The target was the bacterial MSMEG_0570 family nitrogen starvation response protein.

Target sequence: MPETNFQIQWPDGDQELCYSPSLVVKKYFNADQDYSLSEFVALSRTALQDGSDRVKAQFGFPCSKALGQLKIIEDKAKKYSNLSDPKVRLLKFIDVQPTE

Starting binder sequence: SRDRRLLRRLLRGIARVIEAFKELPPKRFYHDLVVQMLEVTENELGSEGQRRGLRRIKRDFERRYREIRHLPSTQPFLDLLREVRRRALRVYNQ

Here is the predicted structure of the unmutated complex.
């Protein structure tokens, strides 16, 4: 199951490299696209839960890294909840090399 | 018992990692997943002796992974995964 990362820019310009245990996250997001804060959080929850469910189906354990990433996203999103129409930009996907 | 069920889940999970690694060798992903399996199982076990056993397995696994992760051959990591499973089986049989 190939891992990927997605690089984002928060409304204040802060960038973060987010982890996904599966390429399934590419079903939910497009590179170089803005999302409202609420939509970004909802899509992230769906995508990372889907990735964790796939790991659990194959190995019998959920993916702690995926769920930890979701918590980081949810917690950090609170920082911007008072802004008018905050946007998060998905900059790009960065696939993890198979041997790493 | 509950502890035996938890340890069986761990053993099955490690076995699935071993088989998946034979097909696709991303060492870091499988290392992190096995560490997670050991941690989750340790935290849920009631038996202090078995908890200590898993903690020792995790410590040794992390140390030995650091020694071999840069090697070009996949065989050392496969051997390490198999050793982790054998040690977990010994904990199960306590």
């Amino acid at each position: 199951m190939p891992e990927t990362n997605f690089q984002i820019q928060w409304p204040d310009g802060d960038q973060e490299l987010c982890y996904s245990p599966s390429l399934v996250v590419k079903k939910y997001f497009n590179a170089d696209q803005d999302y409202s804060l609420s939509e970004f959080v909802a899509l992230s929850r769906t995508a990372l839960q889907d990735g964790s469910d796939r790991v659990k189906a194959q190995f019998g354990f959920p993916c702690s890294k995926a769920l930890g990433q979701l918590k980081i996203i949810e917690d950090k999103a609170k920082k911007y909840s008072n802004l008018s129409d905050p946007k998060v930009r998905l900059l790009k996907f960065i696939d993890v090399q198979p041997t790493e | 018992s509950r502890d035996r069920r938890l340890l069986r889940r761990l053993l099955r999970g490690i076995a699935r990692v071993i088989e998946a690694f034979k097909e696709l060798p991303p060492k870091r992903f499988y290392h992190d997943l096995v560490v997670q399996m050991l941690e989750v199982t340790e935290n849920e076990l009631g038996s202090e002796g078995q908890r200590r056993g898993l903690r020792r397995i995790k410590r040794d696994f992390e140390r030995r992974y650091r020694e071999i992760r840069h090697l070009p051959s996949t065989q050392p990591f496969l051997d390490l995964l198999r050793e982790v499973r054998r040690r977990a089986l010994r904990v199960y049989n306590q």

All structures and all gains or losses in binding were computed, and none was checked by experiment.

The first mutant of the binder, K27A+D32S, was predicted to be neutral relative to the template, the best design so far and here the starting one. Both edits shortened side chains in helix 2. K27 had only grazed the target's P98 and T99, but D32 had formed a salt bridge with the target's K65. Neither replacement kept a steady contact, while the binder's R28 settled against the target's E100. The bridge was apparently dispensable or compensated for, and the template was unchanged.

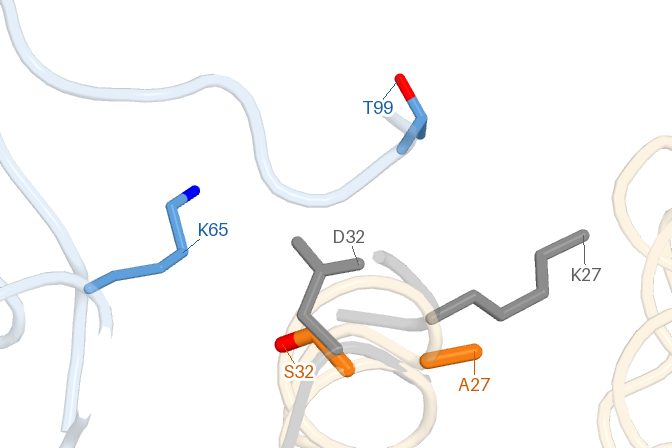
K27A+D32S near the target's K65 and T99, with old side chains gray, new ones orange and target residues blue. Only one of the repeated predictions is pictured each time, with dashes for its possible hydrogen bonds; only those that persist from model to model count as bonds in the text.

R9N+L10A+P25I+L33K was predicted to be strongly deleterious, and no reliable complex could be modelled. In the template, the binder's R9 and L10 had lain by the target's F61, P25 had brushed the target's tail, and L33 had rested against the target's V55 and F59. Putting a charge on that hydrophobic patch was a plausible cause, though the four edits could not be separated.

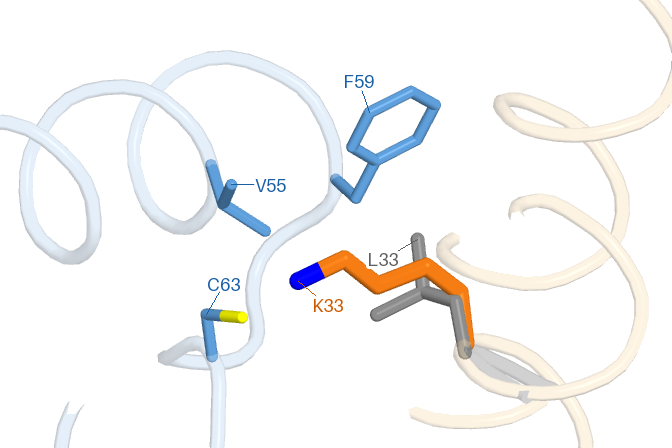
L33K laid onto the template's pose, with the target's V55, F59 and C63.

For R9I alone, the prediction was neutral. Isoleucine leaned on the target's F61 as arginine had, and the binder's R16 gained a hydrogen bond to the backbone of the target's Q58. The ring probably needed only a hydrocarbon surface here, which arginine's long stem already supplied. The edit was not kept.

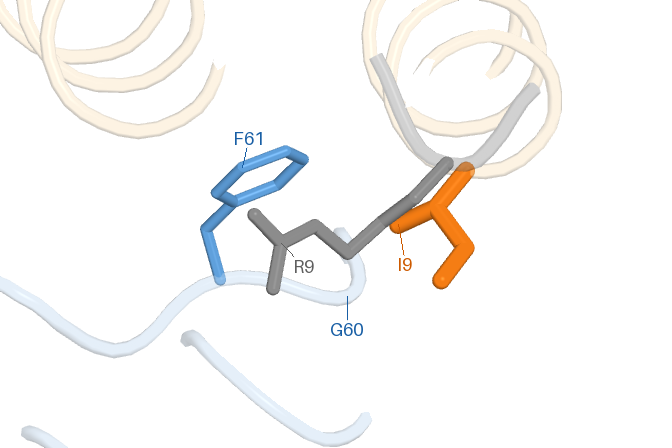
R9I beside the target's G60 and F61.

A large deleterious effect was predicted for K27V+D32T+L33Y+T41V, whose placement on the target became uncertain. The binder's K27 and T41 had made only marginal contacts, and the first mutant had tolerated losing the salt bridge from D32. Suspicion therefore fell on L33Y, since a bulky tyrosine might not fit where leucine met the target's V55 and F59, but the edit was not tested alone.

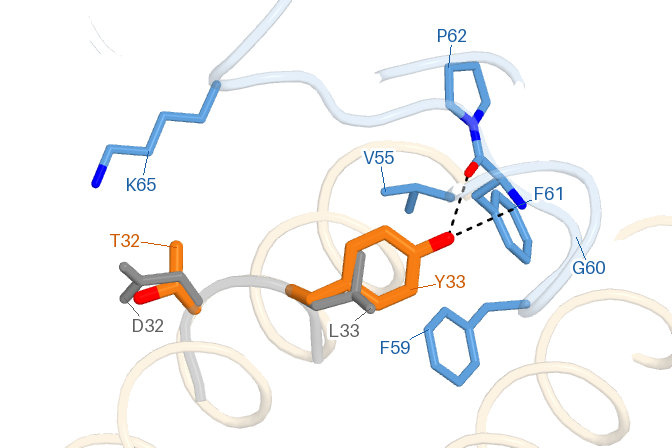
L33Y and D32T with the target's V55, F59, F61 and K65.

The single edit G13L was predicted to be severely deleterious and left no trustworthy binding mode. G13, in the binder's helix 1, had only lightly touched the target's F59 and F61. Glycine has no side chain, so its value probably lay in leaving room for those rings, room that a leucine would fill.

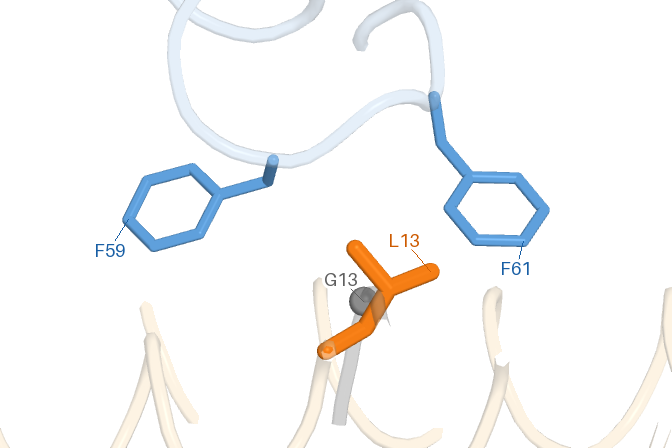
G13L next to the target's F59 and F61.

R16D+P26M+R28Y+T41L came out as highly deleterious in the prediction, with no dependable docked structure. The binder's R16 had lain against the target's F59, P26 against the target's P98, and R28 had made a backbone hydrogen bond with the target's E100. A short, charged aspartate would be a poor substitute for arginine's stem beside an aromatic ring, although any of the edits, including the enlargement of T41 near the target's F61, could have contributed.

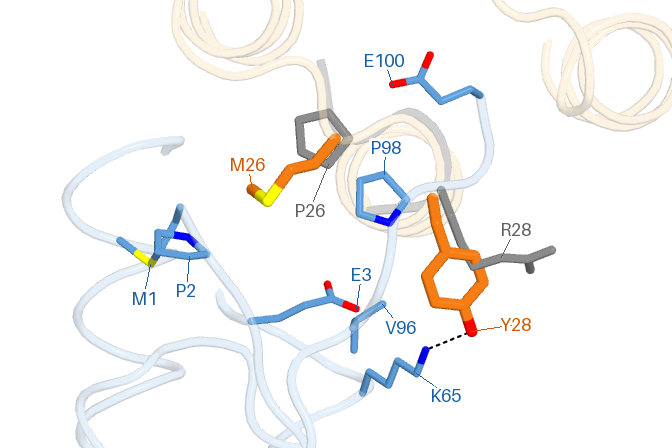
P26M and R28Y among the target's M1, E3, K65, P98 and E100.

L24D was predicted to be beneficial. In the loop between the binder's first two helices, leucine had skimmed the target's M1, and aspartate lightly touched both M1 and P2. So small a change in contacts did not explain the gain, though an acidic group might suit an exposed site near the target's positively charged amino terminus. This mutant became the template.

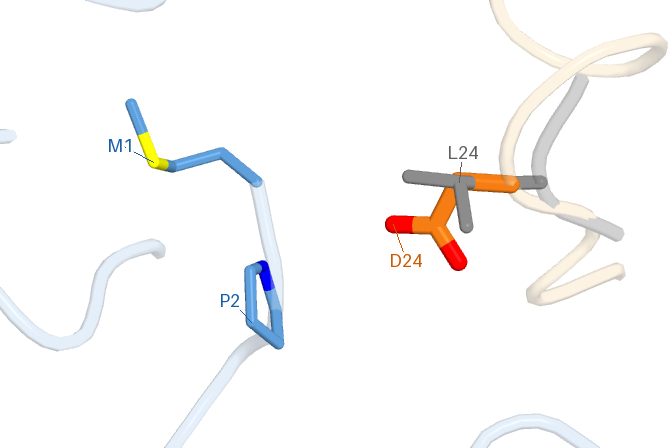
L24D near the target's M1 and P2.

Q36W+M37V was predicted to be very deleterious, and the complex could no longer be placed with confidence. The binder's Q36 had hydrogen bonded to the backbone of the target's P62 and S64 and to the S64 side chain, while M37 had lain against the target's F61. Tryptophan could hardly reproduce the bonds of a glutamine amide, and valine is shorter than methionine and less suited to a helix. Either loss might have been enough.

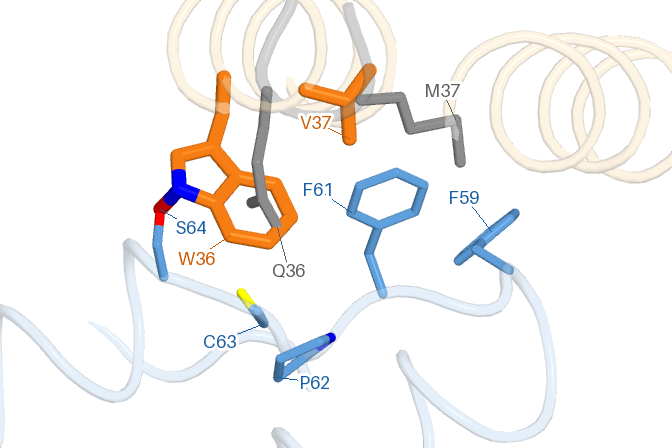
Q36W+M37V facing the target's F59, F61, P62 and S64.

The prediction for F29M+M37N was also strongly deleterious, again without a credible complex. The binder's F29 had rested on the target's E3, and M37 on the target's F61. The pair exchanged a rigid ring for a flexible chain and a nonpolar chain for a short amide, which probably weakened the packing along helix 2.

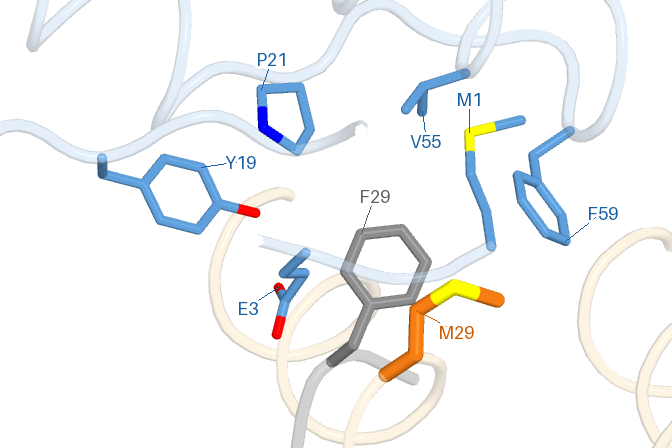
F29M with the target's M1, E3, V55 and F59.

P25K+P26S proved beneficial in the prediction. The new residues in the binder's loop touched the target only lightly, K25 at P98 and S26 at M1 and P98. The clearer change was nearby, where the binder's D24 and Y30 both gained hydrogen bonds to the backbone of the target's M1. Removing two rigid prolines may have let this region settle around the target's amino terminus. Both edits passed into the template.

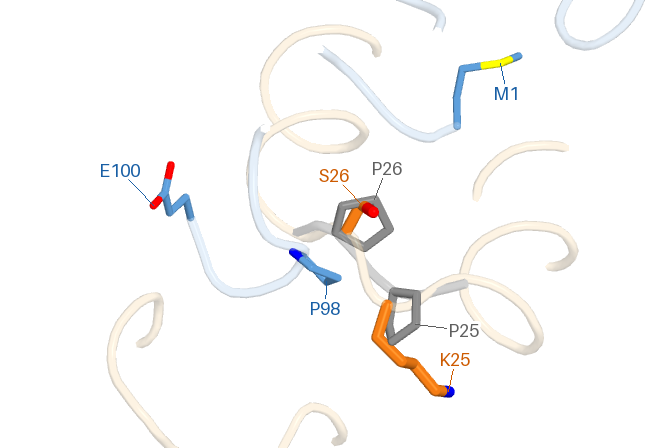
P25K+P26S near the target's M1, P98 and E100.

K27Y was predicted to be neutral. Lysine had glanced off the target's P98, and tyrosine did little more with P98 and T99. The binder's F29 picked up contacts with the target's V55 and F59, but these brought no clear advantage, and the template stayed as it was.

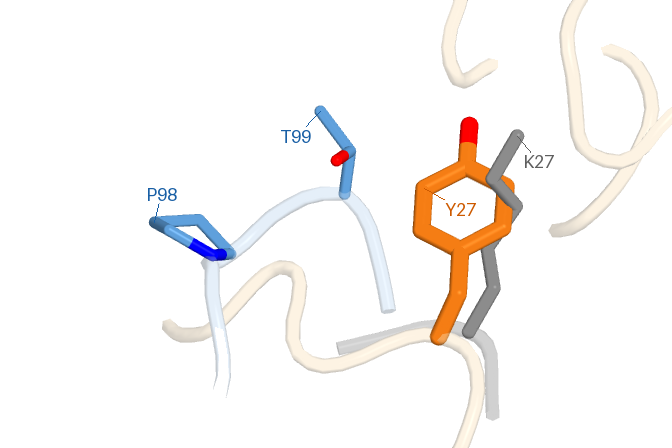
K27Y beside the target's P98 and T99.

A beneficial effect was predicted for the binder edits K27Y+V40D+F61L+H70K. Y27 remained at the fringe, and the binder's F29 again reached the target's V55 and F59. Since K27Y alone had done the same without benefit, the gain probably involved the other edits. D40 lay against the target's F61 as valine had, while the binder's own positions 61 and 70, in helix 3, had no lasting target contact before or after. The contacts thus left the improvement unexplained. All four edits were carried into the template.

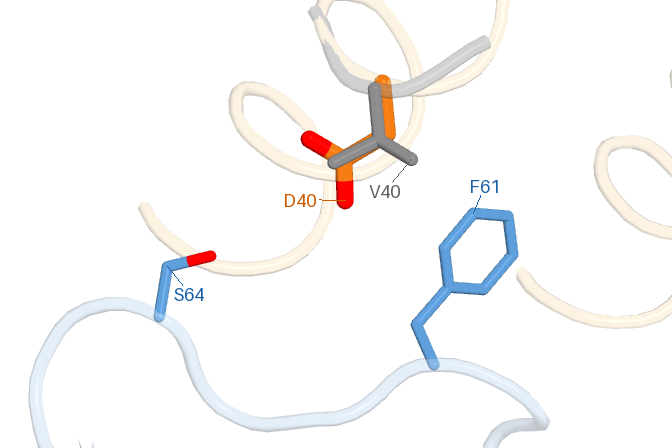
V40D beside the target's F61 and S64.

L10R+L33K was predicted to be deleterious by a wide margin. R10 stayed at the edge of the target's F61, much like the leucine before it. K33 formed a salt bridge with the target's E3 and a hydrogen bond with the target's Y19, and it touched V55 and F61 in place of V55 and F59. Elsewhere the binder gained polar contacts through R28 and D40, but its R9 left the target's F61 and its F29 left the target's V55. The new bonds may not have repaid the cost of burying a charge where leucine had been, a reading consistent with the earlier mutant containing L33K.

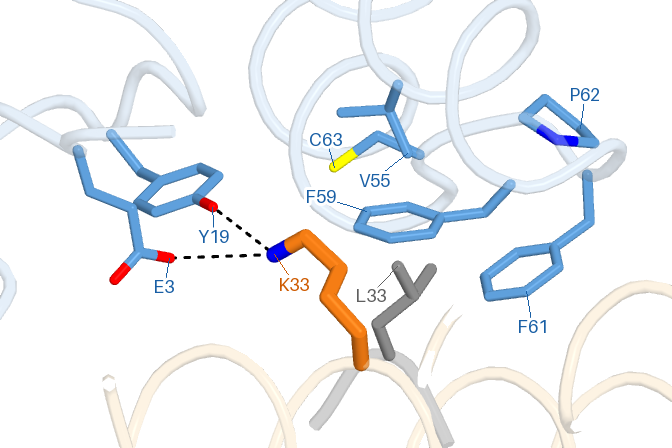
L33K among the target's E3, Y19, V55, F59 and F61.

With L10G+R16L+D32I+M37L, the predicted effect was heavily deleterious. The binder's L16 and L37 preserved the contacts with the target's F59 and F61, respectively, but G10 lost touch with the target and I32 could not form the salt bridge to K65. Despite some new packing along helix 2, the binder also lost the hold of R9 on the target's F61, of F29 on V55, and of D24 on the M1 backbone. Glycine at position 10 may have loosened helix 1, though no edit could be blamed individually.

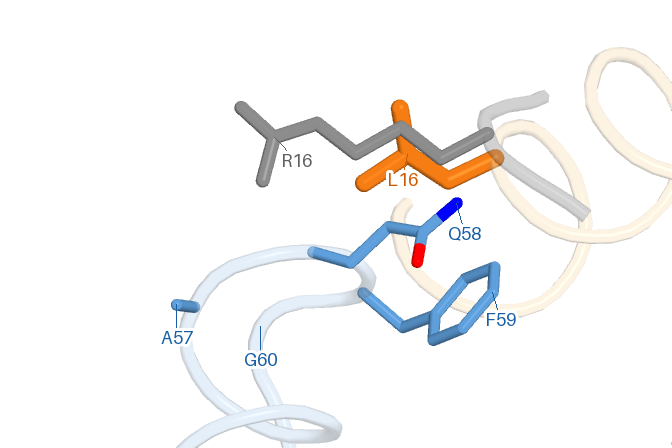
R16L beside the target's Q58, F59 and G60.

R16I+R28T+F29N+M37I was predicted to be sharply deleterious, and no convincing arrangement of the two proteins emerged. The binder's F29 had by now spanned the target's M1, E3, V55 and F59, a surface that a small polar asparagine was unlikely to cover. The other edits put beta-branched residues into helices and altered the side chains that had met the target's F59 and F61. Removing the binder's R28 from beside the similarly charged K65 of the target did not rescue the design.

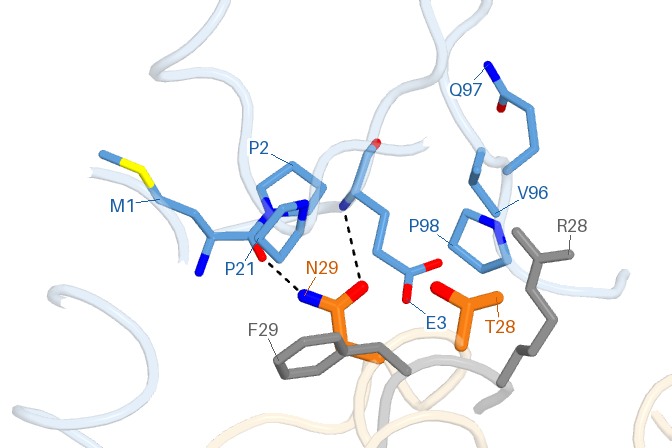
F29N and R28T near the target's M1, E3, P21 and P98.

The mutant L10A+R28K was predicted to be deleterious. A10 still grazed the target's F61, and K28 kept a positive charge near the target's K65, while the binder's F29 lost contact with the target's F59. These modest changes did not fully explain the decline. The smaller alanine may have supported the binder's helices less well than leucine.

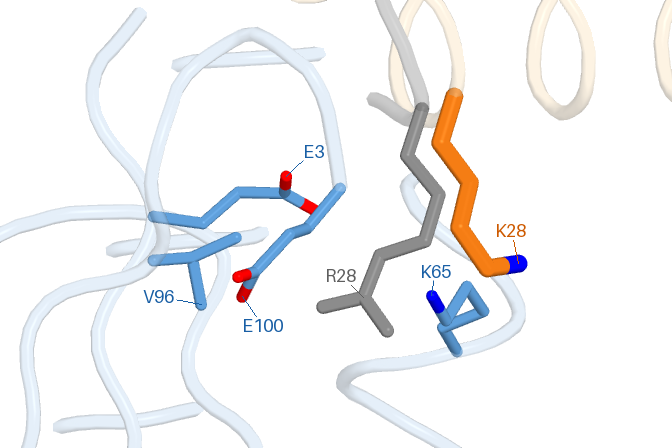
R28K with the target's E3, K65 and E100.

G13S+Y27Q+R28A+Y65F likewise had a deleterious predicted effect. The binder's S13 hydrogen bonded to the backbone of the target's F59 and pressed against F61, and A28 removed the like-charge pairing with the target's K65. Q27 remained peripheral, and the binder's T74 took over from its Y65 near the target's E100, but F29 slipped off the target's F59. Even serine may have crowded position 13, although the accompanying edits left this uncertain.

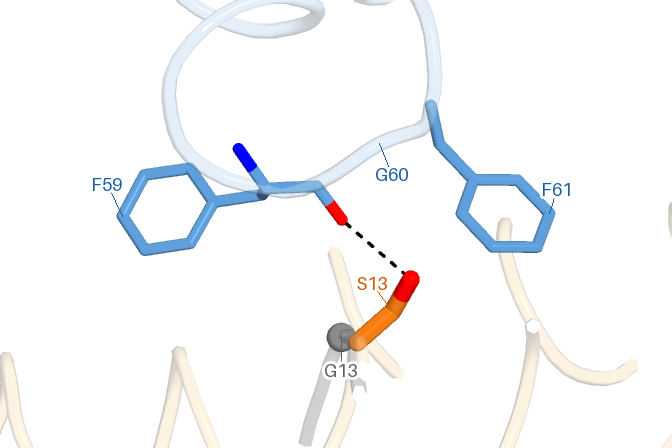
G13S against the target's F59, G60 and F61.

G13D alone was predicted to be strongly deleterious, and the binder no longer had a well-defined position on the target. Aspartate brought both bulk and charge to a spot where glycine had just brushed the target's F59. Together with the leucine and serine results, this suggested that the site had little room for a side chain, whatever its polarity.

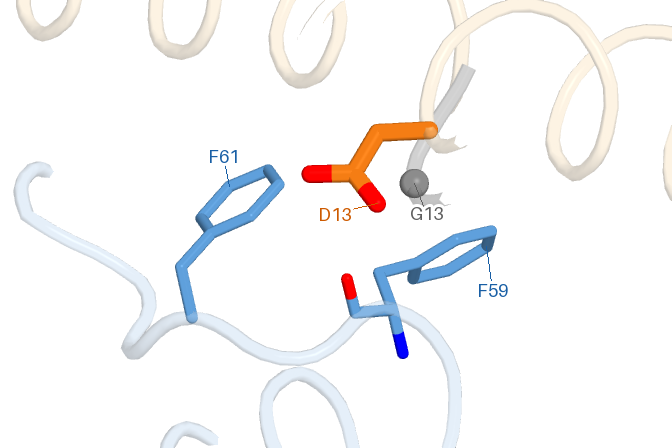
G13D next to the target's F59 and F61.

The best design overall combined the binder edits L24D+P25K+P26S+K27Y+V40D+F61L+H70K. It was predicted to bind far better than the starting design, and its interface was modelled with confidence.

Final binder sequence: SRDRRLLRRLLRGIARVIEAFKEDKSYRFYHDLVVQMLEDTENELGSEGQRRGLRRIKRDLERRYREIRKLPSTQPFLDLLREVRRRALRVYNQ

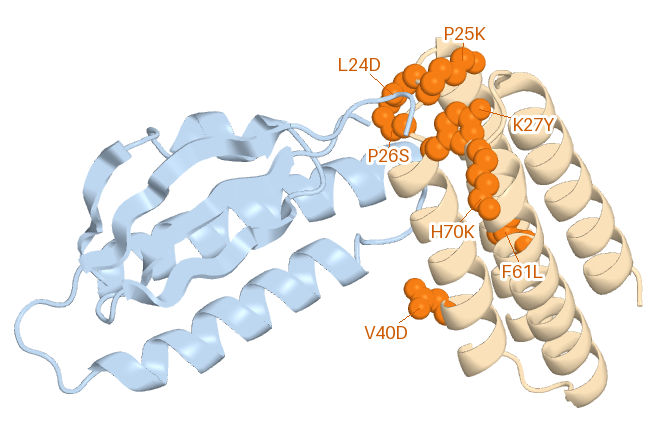
The final complex, with the target pale blue, the binder pale orange and the side chains that differ from the start as orange spheres.

The predictions favored a binder that wrapped the target's F59 and F61 in nonpolar surface while leaving space for both rings. That meant glycine at binder position 13, with R16, V17, A20, Y30 and L33 around the target's F59, and M37 and a long or hydrophobic residue at position 9 against the target's F61. An aromatic residue at binder position 29 extended this surface across the target's V55, E3 and M1. Every mutant that replaced the binder's L10, R16, F29, L33 or M37 fared worse, although each carried other edits too.

Around this center, the predictions favored polar groups that could reach the target's backbone: the binder's Q36 at the target's P62 and S64, and its D24, S26 and Y30 at the target's M1, with the prolines removed from the intervening loop. Binder position 27 tolerated both small and large residues, position 40 accepted aspartate, and the salt bridge from D32 to the target's K65 appeared optional. The changes to avoid were a side chain at binder position 13, especially a bulky or charged one, charge or extra bulk at 33, and small polar residues at 29 or 37, since added hydrogen bonds and salt bridges did not appear to make up for disturbed hydrophobic packing.